# A nanobody against a Pseudomonadota excisionase

## The starting interface

The starting design was a 126-residue nanobody (VHH) modelled against an excisionase from Pseudomonadota. All structures and binding effects described here came from computation rather than measurement. Residues are numbered sequentially along each chain, without an antibody numbering scheme.

Target sequence, possibly one domain of the protein: MPTAGTPREFISTAQAAKQLGLSLGAVQQMVESGKLVAWKTAGGHRRIRQDSVDALLAQAQPSRTRGPRNAGEETDRFRVMVVEDDELLRHVYREALERWALPLDVRIFEHGLDALMAVGRQPPDLLITDLRMNGVNGFEMIRRLRDNPATLDIAIVVVSSLSAEEIEAEGGLPPDVVAYGKPVPFRELHGYVQALISLVRRQRVMASDIRADN

Starting nanobody: QVQLQESGGGLVQAGGSLTLSCAVSGLSSSELDFGWFRQAPGKEREFVAAILQDGDFTYYTDSVKGRFTISRDNAKNTVFLQMNSLKPEDTAVYYCAATDIRVRRSGSGKGKSNYWGQGTQVTVSS

The predicted pose of the binder on its target:
Amino acid sequence: MPTAGTPREFISTAQAAKQLGLSLGAVQQMVESGKLVAWKTAGGHRRIRQDSVDALLAQAQPSRTRGPRNAGEETDRFRVMVVEDDELLRHVYREALERWALPLDVRIFEHGLDALMAVGRQPPDLLITDLRMNGVNGFEMIRRLRDNPATLDIAIVVVSSLSAEEIEAEGGLPPDVVAYGKPVPFRELHGYVQALISLVRRQRVMASDIRADN
Amino acid sequence: QVQLQESGGGLVQAGGSLTLSCAVSGLSSSELDFGWFRQAPGKEREFVAAILQDGDFTYYTDSVKGRFTISRDNAKNTVFLQMNSLKPEDTAVYYCAATDIRVRRSGSGKGKSNYWGQGTQVTVSS
Repeated sequence: MPTAGTPREFISTAQAAKQLGLSLGAVQQMVESGKLVAWKTAGGHRRIRQDSVDALLAQAQPSRTRGPRNAGEETDRFRVMVVEDDELLRHVYREALERWALPLDVRIFEHGLDALMAVGRQPPDLLITDLRMNGVNGFEMIRRLRDNPATLDIAIVVVSSLSAEEIEAEGGLPPDVVAYGKPVPFRELHGYVQALISLVRRQRVMASDIRADN
Repeated sequence: QVQLQESGGGLVQAGGSLTLSCAVSGLSSSELDFGWFRQAPGKEREFVAAILQDGDFTYYTDSVKGRFTISRDNAKNTVFLQMNSLKPEDTAVYYCAATDIRVRRSGSGKGKSNYWGQGTQVTVSS
């Protein structure tokens, strides 16, 4: 381990997994691929550079303030993001949402990290996610979104097989997060999304009127 | 141990019909969501159809709507794909897939929630 310029901190694989909201296996994969910088101790344990974890976290969090939309944006479409690691359920989500015939822009992700990076580029109006997924800790993802002013206004729906007791053991969910059990209740979700579309459209009209005329 | 075994594939002329079966062992089919996927040579695997736990909700990719029907018989622990009006473009290995949507309500966070069969070949000749 080099000593020159060694103000750098190193953390364990478990600490990196917690900070990133990923499984231990996902972190190990990222080390093997070079996305995280690591070395092994004489005892065979991995030490991961904190700055490589921080760089990934910076890519995953939006840096821009989420403000009212400009008049030239696609203000008539409601942006939905779905995170689901099961291939069958991803296809079911796509077909179900299409059947609703609502003005939706739908993006479906297998991996929470990819979804978080996409949030940073273009925040959705609604995020639908599971709490337990391969390689993703949904609780940490939600906490990060609520801790950032640029993503604070994203509506979040959880669809999970976890019980209320299991959710409480992880520290619970923010009170503004709607939670459903599996199997996915598409009829209830349809009604909820319709209501959100109406609310968002009302807010956009009010914001446009304020800016255009005092 | 949950296992899925497809059967019913084979060679058929265009315009013909086949019924695929997916037998489930190790878990009751009433606890699962099911899908059929297919993979043609040199192409990525694609979604064909799904049937949710209740059997009230079915989903199909656009290229098979009106021609294919997914169904289940929980008493036989079996899922079916009826394929009518077959086209050469339907030639593929067909895979049965299942998801256990009740996995981990007790809080463990471990265990397998999805299963795949080994596939059955469907060949549609002109």

The nanobody laid part of its framework against a helical stretch of the target. Binder F37, F47 and W116 covered a patch formed by target E87, L88 and H91, and binder R45 made a salt bridge with E87. In CDR2, L52 rested on target V92, Y59 lay across target V92, E95, A96 and R99, and T58 made a backbone hydrogen bond with R99. Framework D62 sat close to the like-charged target E95.

CDR3 reached the target's loops: binder T99 hydrogen-bonded to D86, I101 leaned on P183, and R105 met S161. Each step applied one or more swaps to the parent, the best design up to that point.

## CDR2 on the helix and CDR3 on the loops

Step 1. With Y59H, the binder was predicted to rank below its parent. The tyrosine had spanned target V92, E95, A96 and R99, whereas the smaller, more polar histidine retained only E95. The pose shifted, bringing binder F57 onto target F186 and parting binder D62 from target E95, but breaking the T58 hydrogen bond and the contact of W116 with target E87. A broad ring at this position probably helped seat the binder on the helix.

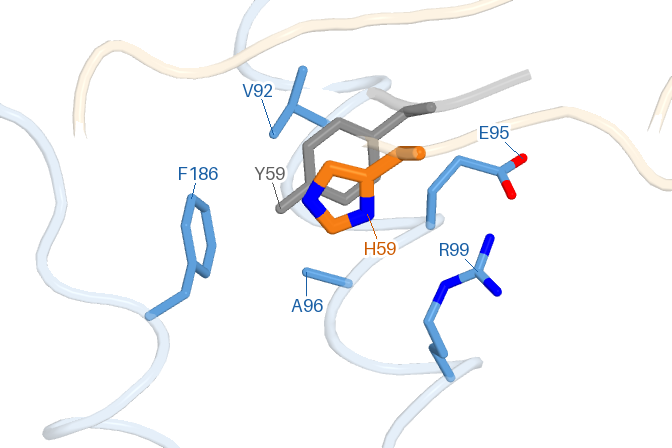
Y59H near target V92, E95, A96, R99 and F186, with the old side chain in gray, the new one in orange and target residues in blue. The close-ups each come from a single predicted structure, whose polar contacts are dashed; the text goes by what most predictions agree on, which may be fewer bonds.

Step 2. The computed verdict on F34M+I101P was improved binding, and this variant became the parent. Methionine in CDR1 only grazed target L88, as phenylalanine had, and proline rested on target P183, as isoleucine had. The contacts therefore did not explain the gain. Proline may have stiffened CDR3 in a useful shape, but neither swap was tested alone.

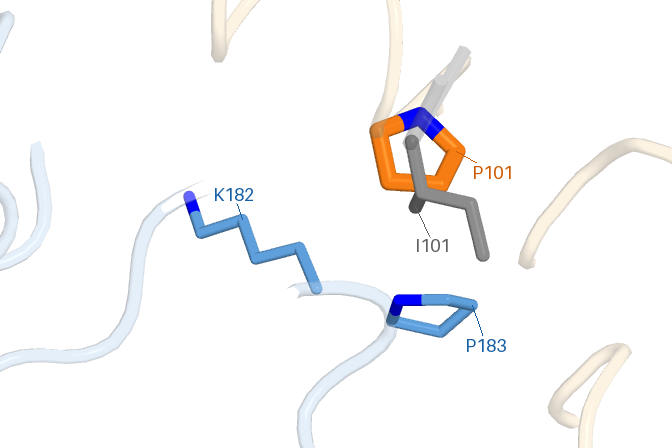
I101P beside target K182 and P183.

Step 3. Against the parent, T58W+N114Y was expected to lose on binding by a wide margin. Tryptophan gave up the backbone hydrogen bond to target R99 and only brushed that residue, while tyrosine in CDR3 stayed as marginal to target D86 as asparagine had been. The lost bond was a plausible cause, although either bulky ring could have contributed.

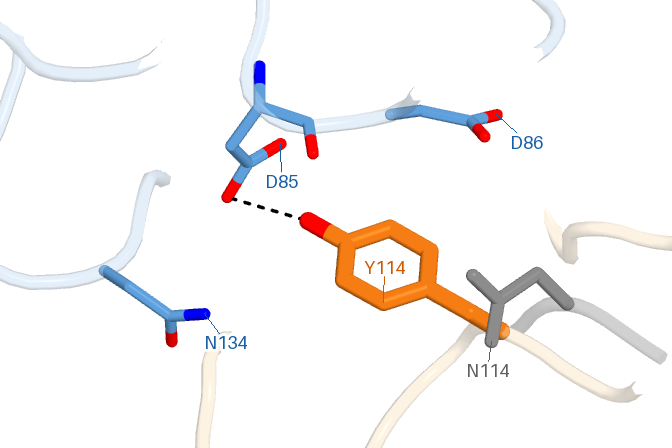
N114Y with target D85, D86 and N134.

Step 4. Once R105G+N114L was made, the modelled interaction was undermined. In the parent, binder R105 skimmed target R132, S161 and L162; glycine kept no lasting contact. Leucine at 114 extended a faint contact with target D86 to E87 and L88. Changes this peripheral explained little, though glycine may have loosened the loop.

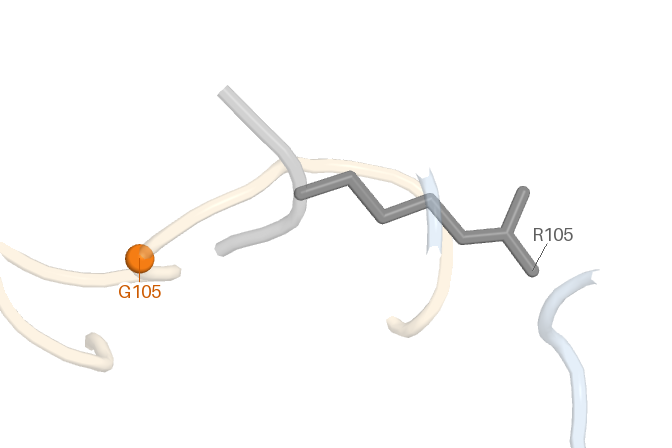
R105G, with the old binder laid onto the new pose and no target residue near enough to be drawn.

## Around target L88 and the edge of CDR3

Step 5. For M34R+G35R+R102N, predicted affinity was far lower than the parent's. Binder M34 and G35 had bordered target L88, and R102 had just reached target S161. The variant could not be placed reliably, so its contacts were unknown. Adjacent long, charged side chains would be expected to fit poorly beside a leucine.

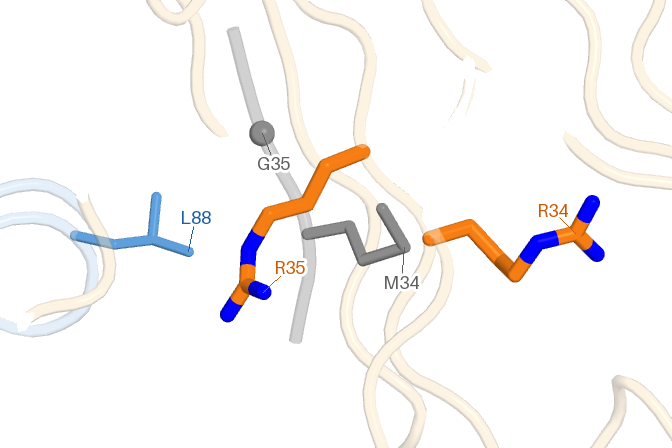
G35R and M34R next to target L88.

Step 6. With G35A+R105K+N114S, the binder likely ranked far below the parent. No dependable complex emerged, although the swaps were chemically mild and the original residues had only light contacts: G35 with target L88, R105 with target R132, S161 and L162, and N114 with target D86. Even a methyl group at 35 may have been too much, but the other swaps could not be excluded.

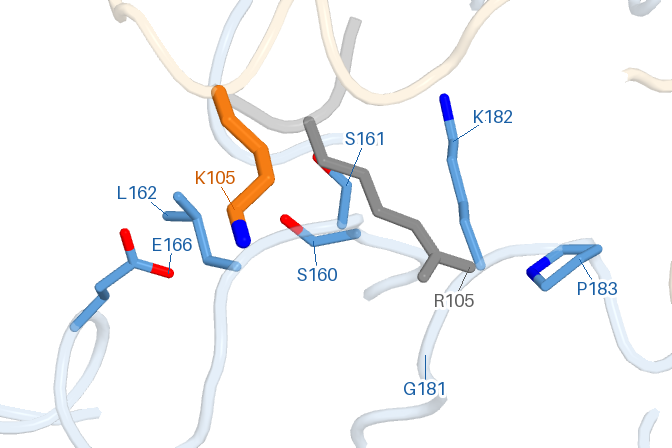
R105K among target S160, S161, L162, E166, G181, K182 and P183.

Step 7. The prediction for R102N alone was essentially unchanged binding, and the parent was kept. Asparagine lost the arginine's tenuous contact with target S161, and binder R105 came near the like-charged target K182. Position 102 appeared to contribute little, which pointed to the CDR1 arginines as the likelier cause of the loss in step 5.

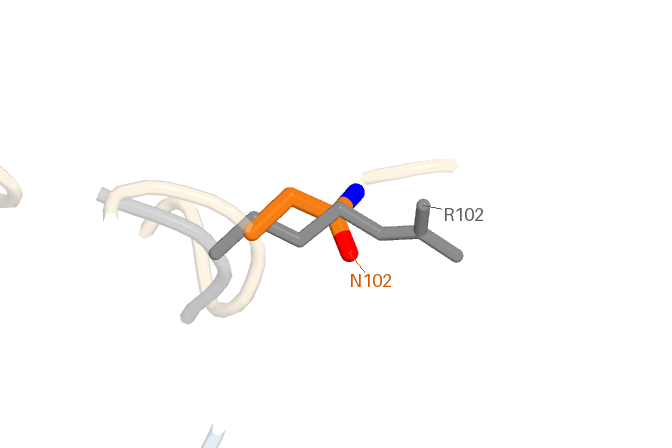
R102N, with no target residue within drawing range.

Step 8. Against the parent, Q53W+A97D likely lost on binding. Tryptophan in CDR2 turned a glancing contact with target P183 into a firm one, while aspartate, like alanine before it, stayed at the fringe of target L88. Binder A50 gained target L88 and binder R104 gained target R132, but W116 left target E87. The cost of placing a carboxylate beside a leucine may have outweighed the added packing.

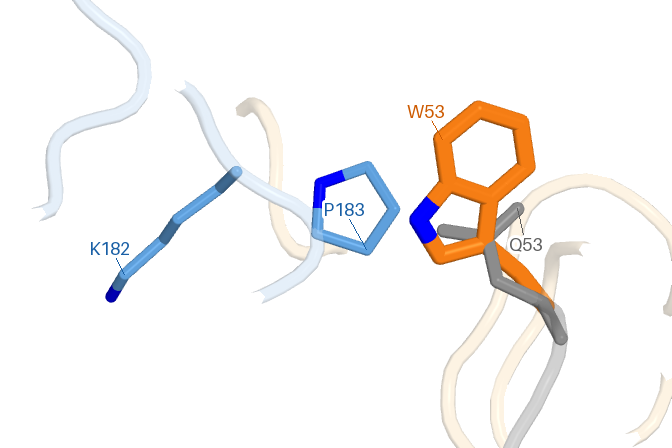
Q53W alongside target K182 and P183.

## The surface from target D86 to V92

Step 9. Once G35L+T99R was made, the predicted interaction was severely weakened. Leucine pressed against target L88, and arginine replaced the threonine's hydrogen bond to target D86 with a salt bridge, also reaching L88 and L89. The pose moved: binder A97 and N114 met target L88, and N114 hydrogen-bonded to D86. However, binder F37, F47 and Y59 lost target E87, L88 and V92, respectively. The added bulk seemed to have levered the aromatic residues out of place.

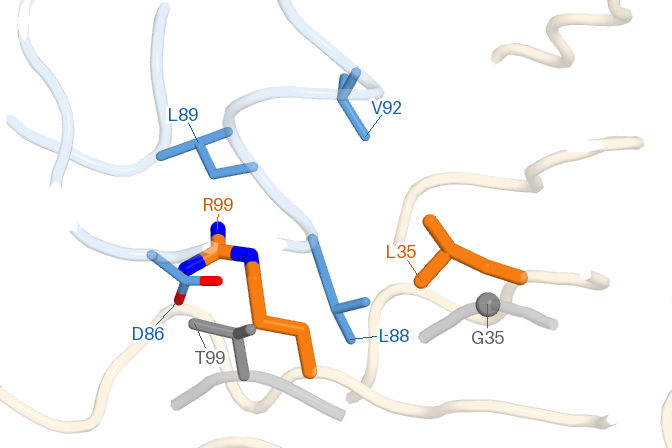
T99R and G35L with target D86, L88, L89 and V92.

Step 10. Y59N+T99R had a much lower computed affinity than the parent, and its placement on the target was uncertain. It removed both the tyrosine ring lying along the target helix and the threonine bonded to target D86. The result agreed with steps 1 and 9, without showing how much each swap cost.

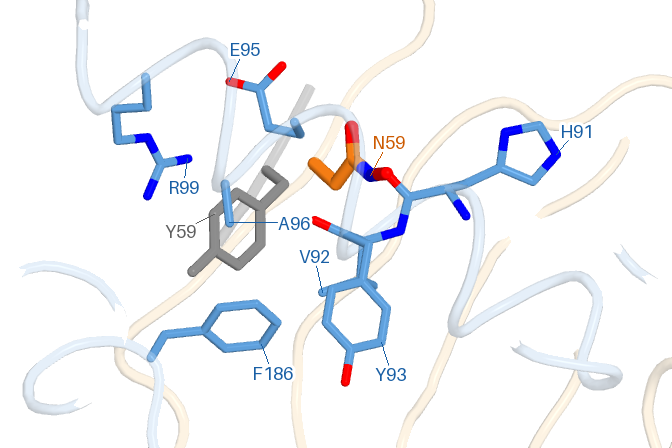
Y59N near target H91, V92, Y93, E95, A96, R99 and F186.

Step 11. With A50V+D54S, the binder was expected to rank well below the parent, and no trustworthy pose was found. Binder A50 had lightly touched target L88 and V92, whereas D54 had no persistent target contact. Branched valine may have crowded the interface, or losing the aspartate may have altered the shape of CDR2.

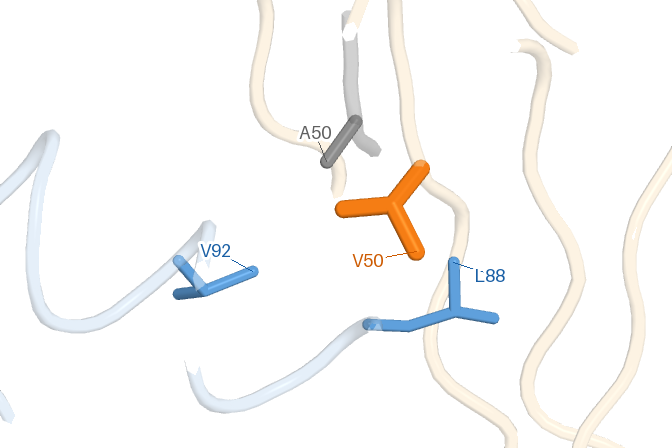
A50V beside target L88 and V92.

## The target loops and the neighbouring helix

Step 12. The modelled verdict on F57I+R104I+N114L was improved binding, and the swaps were carried forward. Position 57 traded the phenylalanine's contact with target R187 for a faint one with target R99. Isoleucine at 104 settled against target R132, S161 and L162, where arginine had only skirted the first two, and leucine at 114 now lay firmly on target D86 and E87. Binder T99 also gained target L89, and P101 formed a backbone hydrogen bond with target S161.

Removing a positive charge near target R132 may have let CDR3 sit closer. No single swap could be credited, and N114L had also been part of the weaker-ranked variant in step 4.

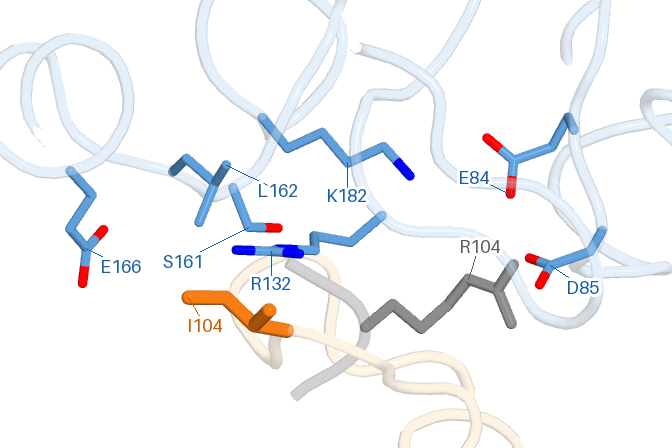
R104I among target E84, D85, R132, S161, L162, E166 and K182.

Step 13. Against the new parent, T99R+R102Y was predicted to lose heavily on binding. Arginine kept the contacts with target D86 and L89 and again exchanged the hydrogen bond for a salt bridge, but its charge lay near target K182. Tyrosine at 102 rested on target P183, where arginine had only grazed S161. Binder P101 lost its hydrogen bond, L114 came off target D86, and D62 approached the like-charged target E98. Every variant containing T99R had fared much worse, suggesting that arginine was too long for this site, although it was never tested alone.

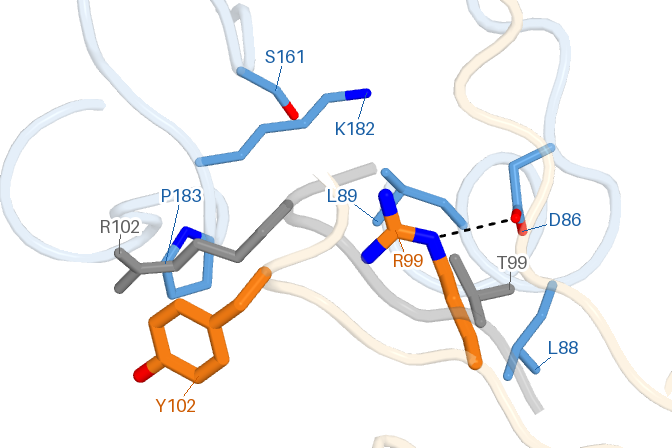
T99R and R102Y with target D86, L88, L89, S161, K182 and P183.

Step 14. Once D33T was made, the computed interaction was strengthened, and this design became the parent. The CDR1 aspartate had hovered at the edge of target L88 and L89, while threonine sat snugly against L88. As the only swap, it accounted for the gain, probably by removing a charge from beside the leucines and offering them a methyl group.

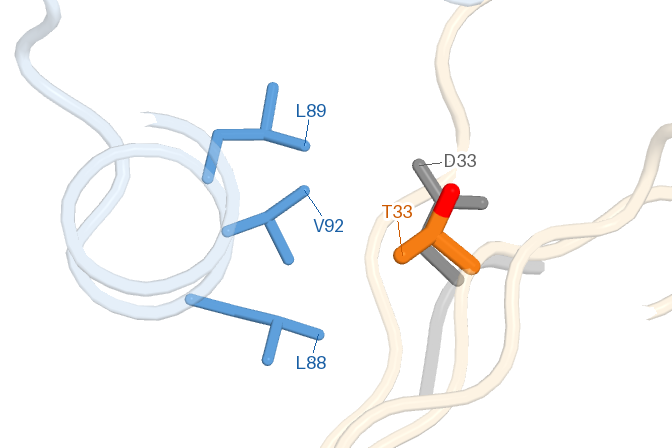
D33T next to target L88, L89 and V92.

Step 15. For L52I+A97W+S113Q, predicted affinity fell far below the parent's, and the complex could not be modelled reliably. Binder L52 had rested against target V92 and F186, while A97 and S113 had been marginal to target L88 and D86, respectively. Tryptophan may not have fitted in the space of an alanine, though altered branching at 52 or the longer side chain at 113 could also have mattered.

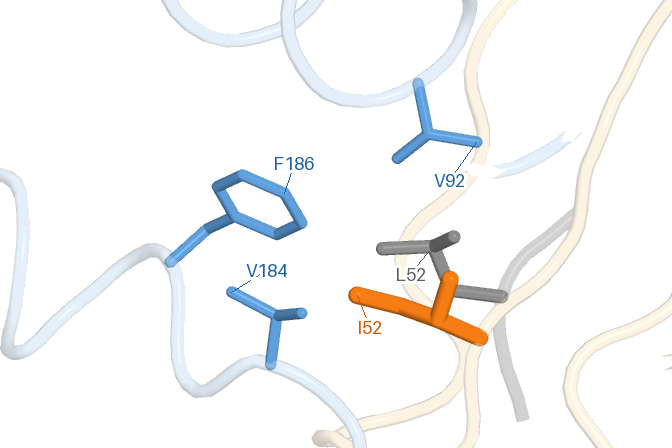
L52I with target V92, V184 and F186.

## What the predictions favored

The best design came from step 14 and carried D33T+F34M+F57I+I101P+R104I+N114L. It was predicted to bind far better than the starting nanobody, and its interface was modelled with confidence.

Final nanobody: QVQLQESGGGLVQAGGSLTLSCAVSGLSSSELTMGWFRQAPGKEREFVAAILQDGDITYYTDSVKGRFTISRDNAKNTVFLQMNSLKPEDTAVYYCAATDPRVIRSGSGKGKSLYWGQGTQVTVSS

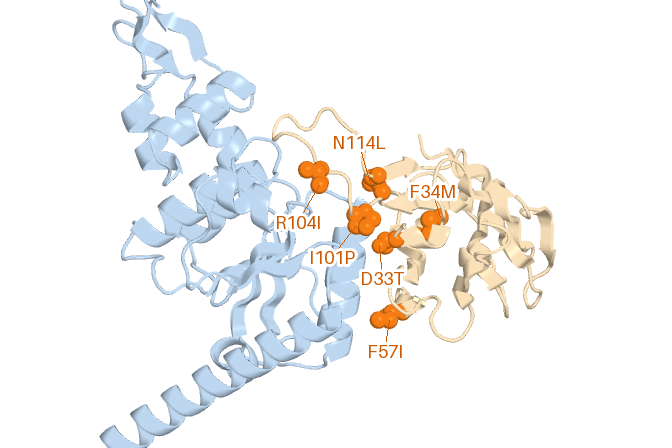
The whole final complex, with the target in pale blue, the binder in pale orange and side chains that differ from the start as orange spheres.

On the helical face, the predictions favored a broad aromatic ring at binder 59, lying across target V92, E95, A96 and R99. The best design also retained the T58 backbone bond to R99 and L52 against target V92 and F186. Framework F37, F47 and W116, together with the R45 salt bridge, held the region around target E87 and H91, although these binder residues were never varied.

Beside target L88, the predictions preferred uncharged threonine to aspartate at binder 33. At the target loops, they favored a short hydrogen-bonding side chain at binder 99 for D86, with compact nonpolar residues around it: P101 against S161, K182 and P183, I104 against S161, and L114 against D86. Those nonpolar residues were supported only in combination with other swaps, while position 102 tolerated asparagine.

The changes to avoid, on this computed evidence, were smaller polar residues at binder 59, arginine at 99, added charge beside target L88, and enlargement of G35, A50 or A97. Apart from Y59H, these were all inferred from combined swaps. A new salt bridge or extra packing did not raise predicted affinity when it came with the loss of established contacts.